How does a small helical protein get a grip on a surface that mixes oily and charged groups? Leucines, isoleucines and aromatic rings offer area to bury, but the acids, bases and backbone groups among them need either partners or access to water. That is the problem posed by this site on a DUF1792 domain-containing protein from Helicobacter sp. MIT 03-1614. Every structure and binding effect described here is predicted by computation, not measured.

The target, possibly one domain of the full protein: MKKYLVPHKEYGATEMSQIYATLEKYDFERHYALLKQLFVDKKIVVICGDKVLANVQYSIFEGVKEIFYIYGATKHAYQGVPRLKEQILKFSKDYVLIFALGPAGKALGYEMFKLGYRVLDIGHSIKDYDAYKRNVKMDLQGIAEFFAPDE

The starting binder, 90 residues long: SEDSLASQLKEADEIFDEIEEDVKKNGLSSMAVERFLAELKIQAYLNIGNSKMEQAKNTDDPKKIKKYAKKAKEAFEKFEKAFERYEALQ

Modelled complex:
């Protein structure tokens, strides 16, 4: 797979246009409202990249009962997975695990799911939600920025 | 490995269909059981939908972009339908 060798920030407008055309009529406002309901009044542990929270003005985690962050490296995240697992295991299964760590986090999320945790992989939603709240109108340029990779 | 959350959309559909059939055949239907199953669907389809979105963003092959984005939309629609069912059972 060569996706790590090709920066996602340089993907063309054609690729993003194709994603949005395929998603046409999907209601992202409702999507985020439902997603936020999964967090309200919950105790959560967020596993995310160490730069994902930079400059975030609008938190998708508003209304949570308790929140803790476990940070993985933005680059070479696969090498840090065993340490992340050790940190997660310190939390009881009352905590919902929220993964926003990209591909490296998916295998770890599945491991924790098999151990009995509730696991939600929210992908890029931390940054995507913030961008959505800052900009209530979307044009093609704004949509491309909205779905840009965090890397 | 096929243990990734992204590889489970078809399996998730089949597993939930089998569970629901077994619950019905064994007379185990109740609002509490149906709410619990709806909650599991919410989690599963949200995870799958987000995984497919990442796959769509991480390739430059137009056929794969369309395939993954379509699968993400399907998963998100099932996520929302499971949420509607969950609310209806309160």
């Amino acid at each position: 797979m060569k996706k790590y060798l090709v920066p996602h920030k340089e993907y063309g407008a054609t690729e993003m246009s194709q994603i949005y055309a395929t998603l046409e009529k999907y209601d992202f406002e409702r999507h985020y409202a439902l997603l936020k309901q999964l967090f309200v009044d919950k105790k959560i542990v967020v596993i995310c990249g160490d730069k994902v929270l930079a400059n975030v003005q609008y938190s998708i985690f508003e209304g949570v009962k308790e929140i803790f962050y476990i940070y993985g490296a933005t680059k070479h995240a696969y090498q840090g997975v065993p340490r992340l697992k050790e940190q997660i295991l310190k939390f009881s299964k009352d905590y919902v695990l929220i993964f926003a760590l990209g591909p490296a986090g998916k295998a770890l999320g599945y491991e924790m799911f098999k151990l009995g945790y509730r696991v939600l992989d929210i992908g890029h939603s931390i940054k995507d939600y913030d961008a959505y709240k800052r900009n209530v109108k979307m044009d093609l340029q704004g949509i491309a920025e909205f779905f840009a990779p965090d890397e | 490995s096929e243990d990734s959350l992204a590889s489970q959309l078809k399996e998730a559909d089949e597993i939930f269909d089998e569970i629901e059939e077994d619950v019905k055949k064994n007379g185990l239907s109740s609002m509490a059981v149906e709410r619990f199953l709806a909650e599991l669907k919410i989690q599963a389809y949200l995870n799958i939908g987000n995984s497919k979105m990442e796959q769509a963003k991480n390739t430059d092959d137009p056929k794969k972009i369309k395939k993954y984005a379509k699968k993400a939309k399907e998963a998100f629609e099932k996520f929302e339908k499971a949420f509607e069912r969950y609310e209806a059972l309160q």

The binder presents its second and third helices to the target. Each step edits the parent sequence, meaning the best design so far, and is compared with it.

## Step 1: A56L/K73V

The binder's Ala56 rests against the target's Ile19, and its Lys73 against the target's Leu23. True or false: with A56L/K73V, the binder no longer binds as well as the parent sequence?

True, predicted binding is far weaker, and no reliable bound arrangement emerges. Leucine may crowd a space that suits alanine, or valine may lack the reach of lysine's long carbon chain. The two edits cannot be judged separately, and both are dropped.

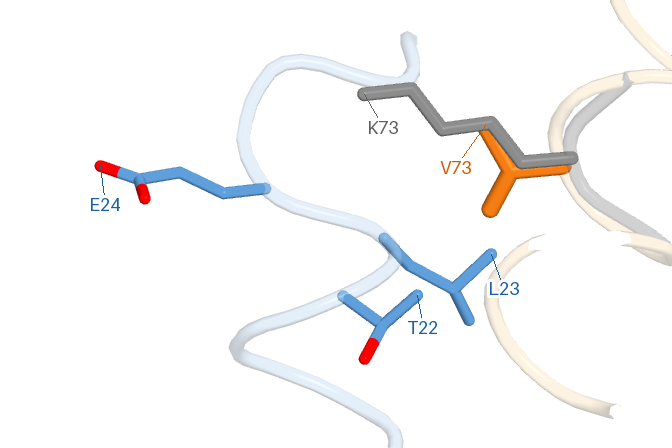
K73V laid onto the parent's pose near the target's Thr22, Leu23 and Glu24, with the old side chain gray, the new one orange and target residues blue. Dashes in these pictures mark polar contacts in a single prediction; a bond that most other predictions lack is treated as absent in the text.

## Step 2: N50H

Asn50, in the binder's second helix, hydrogen-bonds to the backbone of the target's Asp121 and touches Ile122. Would you expect N50H to help the binder engage the target?

No, it is predicted to hinder engagement, and the binder's placement becomes uncertain. A backbone partner has little freedom to adjust, so the bulkier ring probably cannot reproduce the amide's hydrogen bond. Asn50 stays.

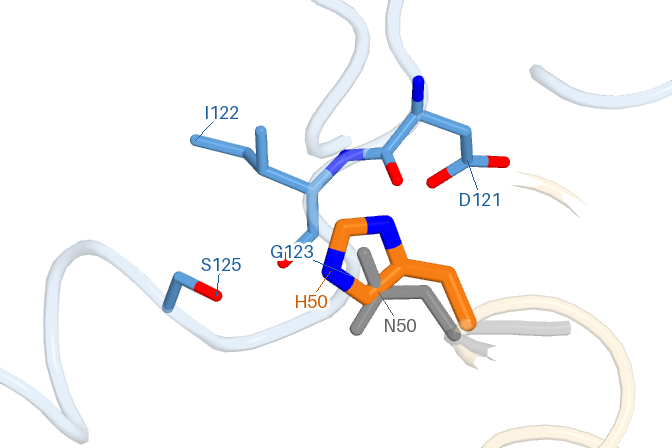
N50H overlaid on the parent's pose beside the target's Asp121, Ile122, Gly123 and Ser125.

## Step 3: D60N

Asp60, in the loop between the binder's second and third helices, just grazes the target's Glu15. Does the D60N variant hold on more tightly?

Seemingly not; its predicted grip stays similar. Asn60 grazes Glu15 too, and the binder's Glu54 picks up a contact with the target's Pro103. Removing an acid near another acid sounds useful, but this pair may be too loosely associated to matter. The edit is not kept.

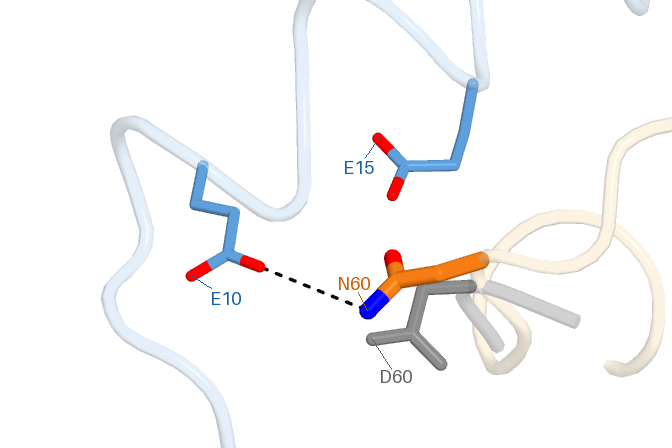
D60N with the target's Glu10 and Glu15.

## Step 4: F36Y/I65K

The binder's Phe36 has no lasting target contact, while Ile65, in its third helix, nestles against the target's Glu15, Gln18 and Ile19. True or false: F36Y/I65K binds less well than the parent sequence?

True, modelled binding weakens, with no dependable pose. Lysine might have paired with Glu15, but it also replaces a compact hydrophobic group with a flexible, charged one. That is a plausible cause, although F36Y could contribute. Neither edit is kept.

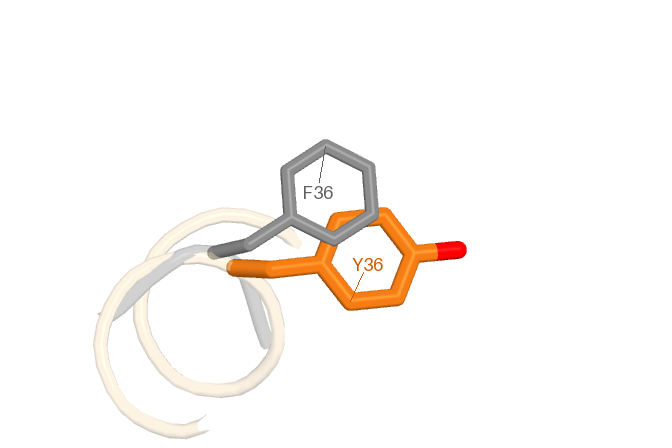
F36Y superimposed on the parent's pose, with no target residue near enough to draw.

## Step 5: E80D

Glu80, in the binder's third helix, hydrogen-bonds to the target's Tyr26 and lies against both that ring and Leu34. Would you expect E80D to improve engagement?

No, it should hinder it severely, according to a prediction that no longer places the binder with confidence. Aspartate keeps the charge but is one carbon shorter, so it probably falls short of Tyr26 and covers less of Leu34. Glu80 stays.

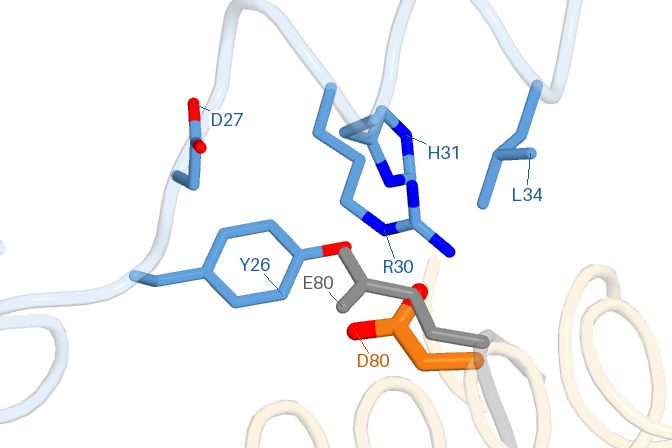
E80D on the parent's pose among the target's Tyr26, Arg30, His31 and Leu34.

## Step 6: D3M

Asp3, at the start of the binder's first helix, makes no steady contact with the target. Does D3M tighten the hold?

Seemingly not; the computed hold is about the same. Met3 finds no regular partner either, and a hydrophobic side chain presumably adds little with nothing to bury against. The parent sequence is unchanged.

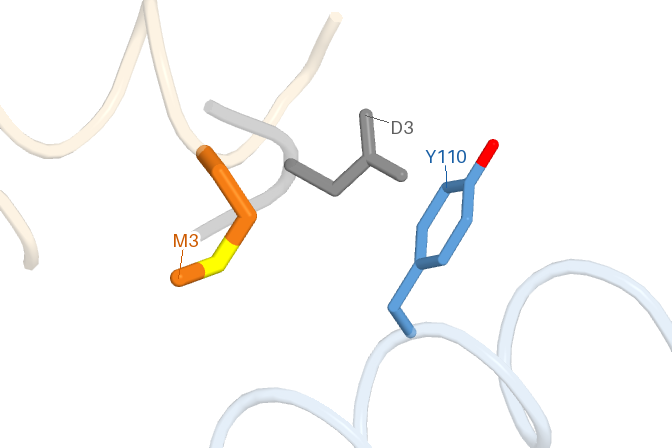
D3M and the target's Tyr110.

## Step 7: K66A

Lys66, in the binder's third helix, only brushes the target's Gln18 and Thr22. True or false: K66A leaves the binder less able to bind?

True, predicted binding falls and the pose becomes doubtful. Such faint contacts do not explain the loss, especially since alanine generally suits a helix. The edit is discarded.

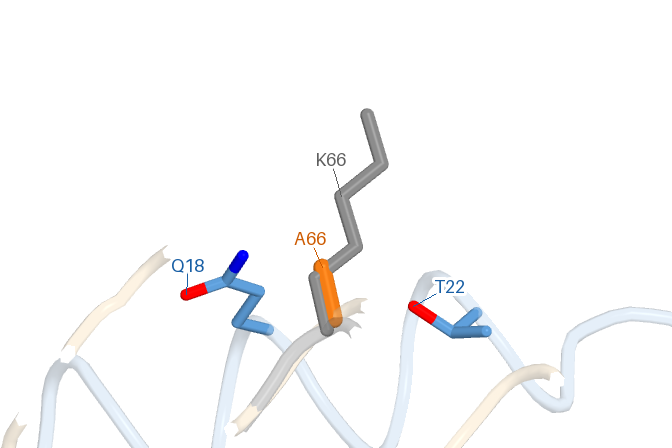
K66A near the target's Gln18 and Thr22.

## Step 8: F79M

Phe79, in the binder's third helix, sits against the target's His31 and Leu34. Would you expect F79M to help?

No, it is expected to hinder engagement, and the model settles on no trustworthy complex. Methionine is also hydrophobic, but its thin, flexible chain probably fills this space less well than a rigid ring. Phe79 stays.

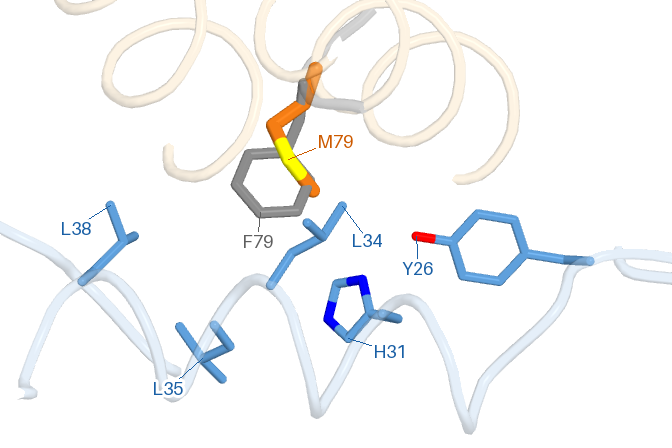
F79M placed on the parent's pose, facing the target's Tyr26, His31, Leu34, Leu35 and Leu38.

## Step 9: I42A

Ile42, in the binder's second helix, meets the target's Leu38. Does the I42A variant hold on more tightly?

Seemingly not; its predicted grip loosens greatly, leaving no credible pose. Trimming isoleucine to a methyl group likely opens a gap beside Leu38 and may also weaken the binder's own packing. The edit is rejected.

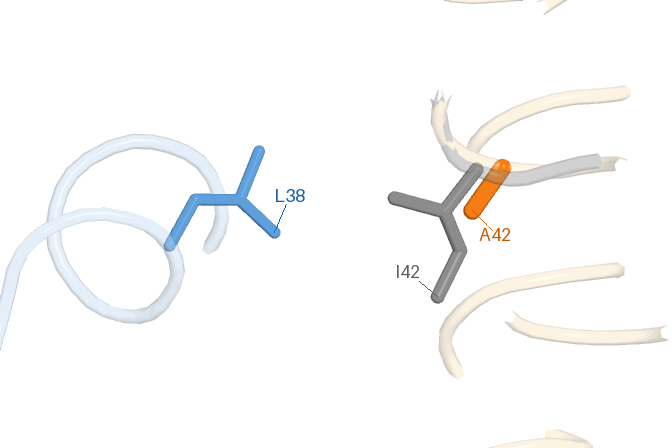
I42A overlaid on the parent's pose next to the target's Leu38.

## Step 10: E80W

The binder's Glu80 still lies against the target's Tyr26 and Leu34, hydrogen-bonding to the tyrosine. True or false: with E80W, the binder falls behind the parent sequence?

True, and by a wide predicted margin, with its position unresolved. Tryptophan offers more hydrophobic surface but cannot accept the hydrogen bond, and may be too large. Taken with E80D, this suggests that both length and polar chemistry matter here. Glu80 stays.

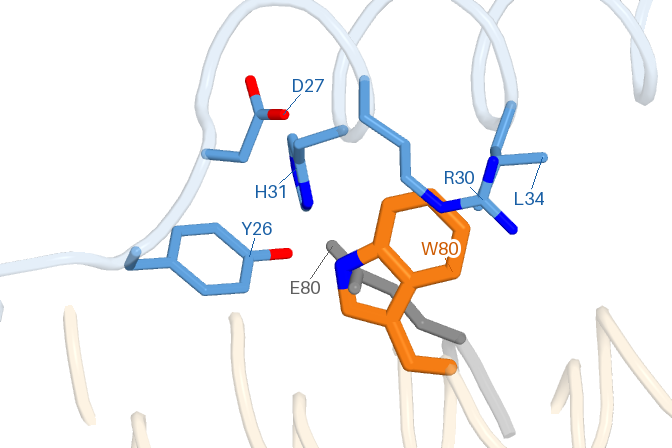
E80W laid onto the parent's pose near the target's Tyr26, Arg30, His31 and Leu34.

## Step 11: F76T

Phe76, in the binder's third helix, presses against the target's Tyr26 and His31. Would you expect F76T to aid engagement?

No, computed engagement suffers badly, and no convincing pose remains. Threonine is probably too small to span the two target rings, and its branched side chain is less comfortable in a helix. The edit is dropped.

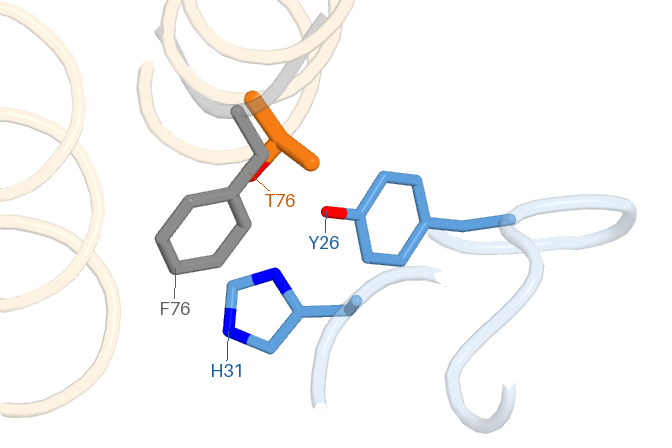
F76T superimposed on the parent's pose with the target's Tyr26 and His31.

## Step 12: R35Q/F83V

Arg35, in the binder's second helix, has no consistent target contact. Phe83, in its third, touches the target's Leu34, Gln37 and Leu38. Does R35Q/F83V hold on more tightly?

Seemingly yes, the predicted grip improves. Val83 keeps both leucines and gives up Gln37, while Gln35 has no steady partner. Elsewhere, the binder's Gln43 now lies against the target's Asp121 and hydrogen-bonds to its backbone, and the binder's Phe36 reaches the target's Phe113. In exchange, the binder's Leu46, Ala69 and Phe79 lose touch with the target's Leu35, Ile19 and Leu34, respectively.

A smaller residue at 83 may let the helices settle differently, but neither edit is tested alone, so the credit is shared. Both enter the parent sequence.

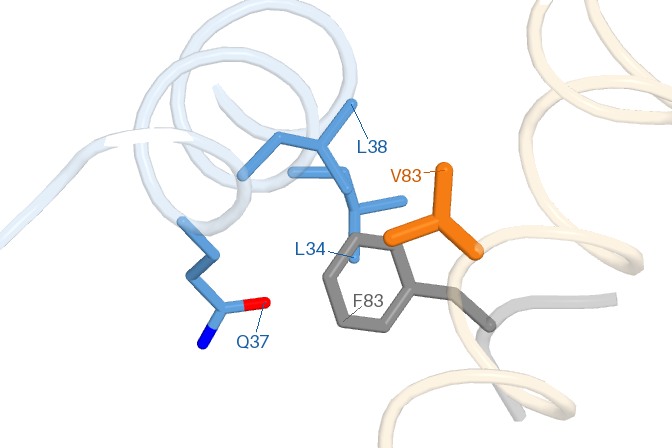
F83V against the target's Leu34, Gln37 and Leu38.

## Step 13: K73W/E80I

In the new parent sequence, the binder's Lys73 lies along the target's Leu23 and Tyr26. Its Glu80 retains the Tyr26 and Leu34 contacts and also forms a salt bridge with the target's Arg30. True or false: K73W/E80I weakens binding?

True, predicted binding drops sharply, without a reliable pose. Isoleucine can make neither the hydrogen bond to Tyr26 nor the salt bridge, which fits the other losses at position 80. Tryptophan at 73 could also clash, so the cause remains open. Neither edit is kept.

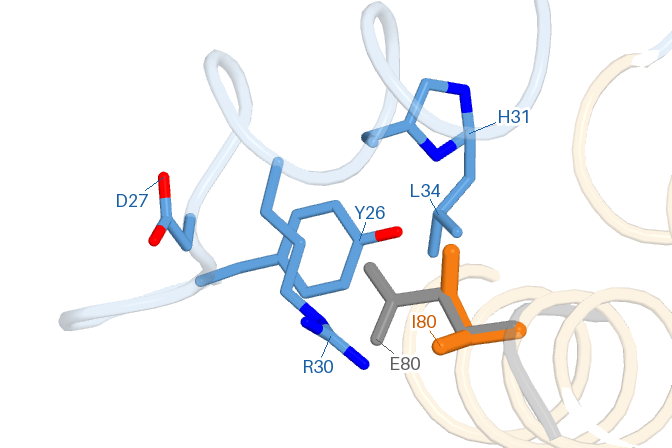
E80I on the parent's pose beside the target's Tyr26, Arg30, His31 and Leu34.

## Step 14: K66E

The binder's Lys66 now makes only glancing contact with the target's Thr22. Would you expect the charge reversal K66E to help?

No, in this parent sequence it is predicted to hinder engagement greatly, and the docking becomes uncertain. As with K66A, the contacts offer no explanation. The edit is set aside.

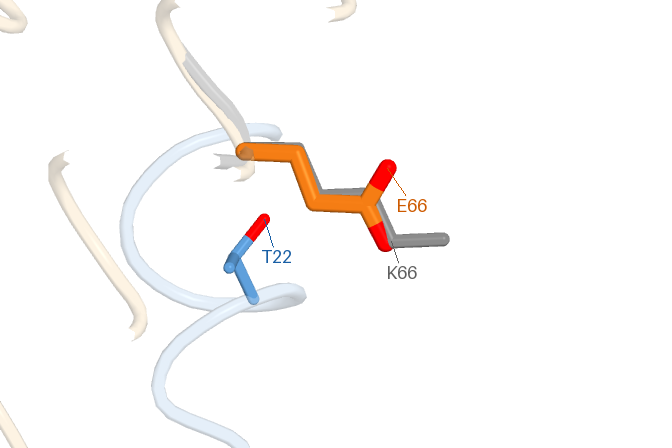
K66E overlaid on the parent's pose near the target's Thr22.

## Step 15: N58H

Asn58, toward the end of the binder's second helix, has no stable target partner. Does N58H strengthen the hold?

Seemingly not; the modelled grip is much the same. His58 also stays out of steady contact, so the position probably contributes little to the interface. Asn58 stays.

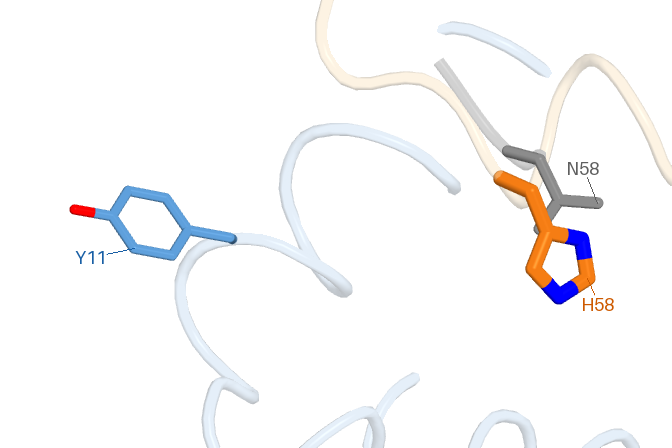
N58H and the target's Tyr11.

## Step 16: E87L

Glu87, near the end of the binder's third helix, scarcely reaches the target's Gln37. True or false: with E87L, the binder no longer matches the parent sequence's binding?

False; it is predicted to bind better. Leu87 settles against Gln37, and the binder's Ala69 regains contact with the target's Ile19. Leucine suits a helix and can cover the carbon portion of glutamine, probably extending the hydrophobic patch next to the binder's Val83. E87L is carried forward.

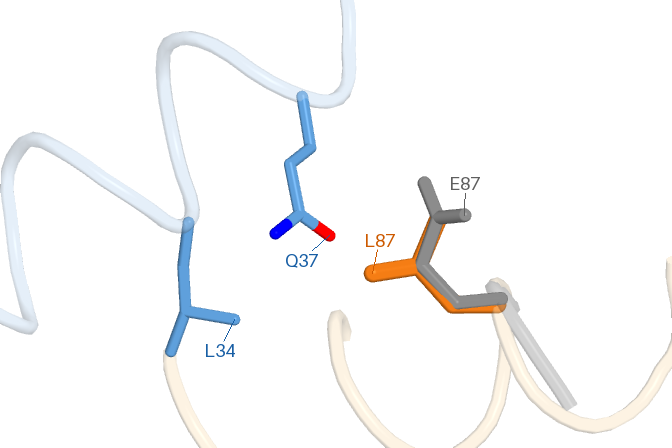
E87L with the target's Leu34 and Gln37.

## Step 17: K66E

With Leu87 in place, the binder's Lys66 still only skims the target's Thr22. Would you expect K66E to help this parent sequence?

Yes, this time the prediction says it should. Glu66 just brushes the target's Gln18 and Thr22, while the binder's Met53 and Lys57 gain contact with the target's Phe147. The binder's Glu54 also approaches the target's Asp150, a pairing of like charges.

The new burial of Phe147 may contribute, but local contacts do not explain why the same edit fares so differently in step 14, whose parent differs only at position 87. The effect may depend on context or reflect variability in the prediction. K66E is kept.

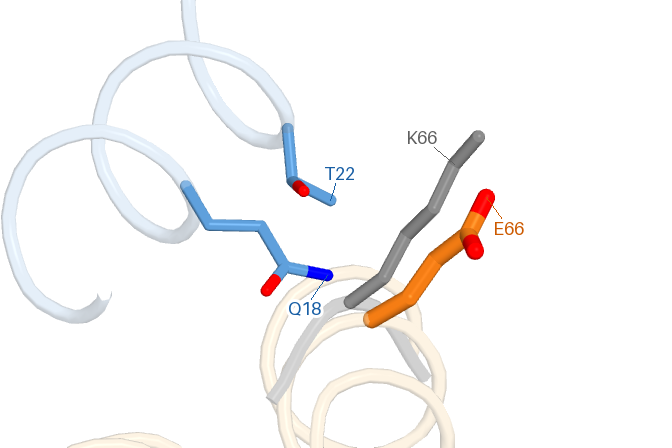
K66E beside the target's Gln18 and Thr22.

## The resulting design

The best design carries R35Q/K66E/F83V/E87L. It is predicted to bind far better than the starting binder, with a confidently modelled interface.

Its sequence: SEDSLASQLKEADEIFDEIEEDVKKNGLSSMAVEQFLAELKIQAYLNIGNSKMEQAKNTDDPKKIEKYAKKAKEAFEKFEKAVERYLALQ

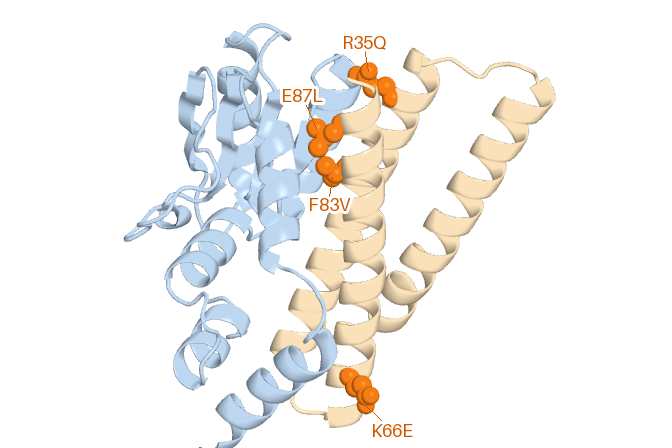
The whole final complex, with the target pale blue, the binder pale orange and the side chains that differ from the start as orange spheres.

## What this target wants

The predictions favor closely fitted hydrophobic side chains over the target's helices: aromatic rings at binder positions 76 and 79 around the target's Tyr26 and His31, and isoleucine at 42 against the target's Leu38. Leucine is favored at 87, beside the target's Gln37. Evidence from paired edits is less certain, but supports valine at 83 and keeping the binder's Ala56, Ile65 and Lys73 against the target's Ile19 and Leu23.

The favored polar groups are just as specific: glutamate at 80 for the target's Tyr26, and asparagine at 50 for the target's backbone at Asp121 or, in the final model, Ile122. That model also has salt bridges from the binder's Glu39, Lys57 and Glu84 to the target's Arg118, Asp128 and Arg30, respectively, though no step tests them.

The predictions argue against shrinking the binder's Ile42 or Phe76, giving up its ring at 79, or trading its hydrogen-bonding residues at 50 and 80 for shorter or bulkier ones. The edits at 3, 58 and 60 make little computed difference, and glutamate at 66 is favored only in the design that already has Leu87.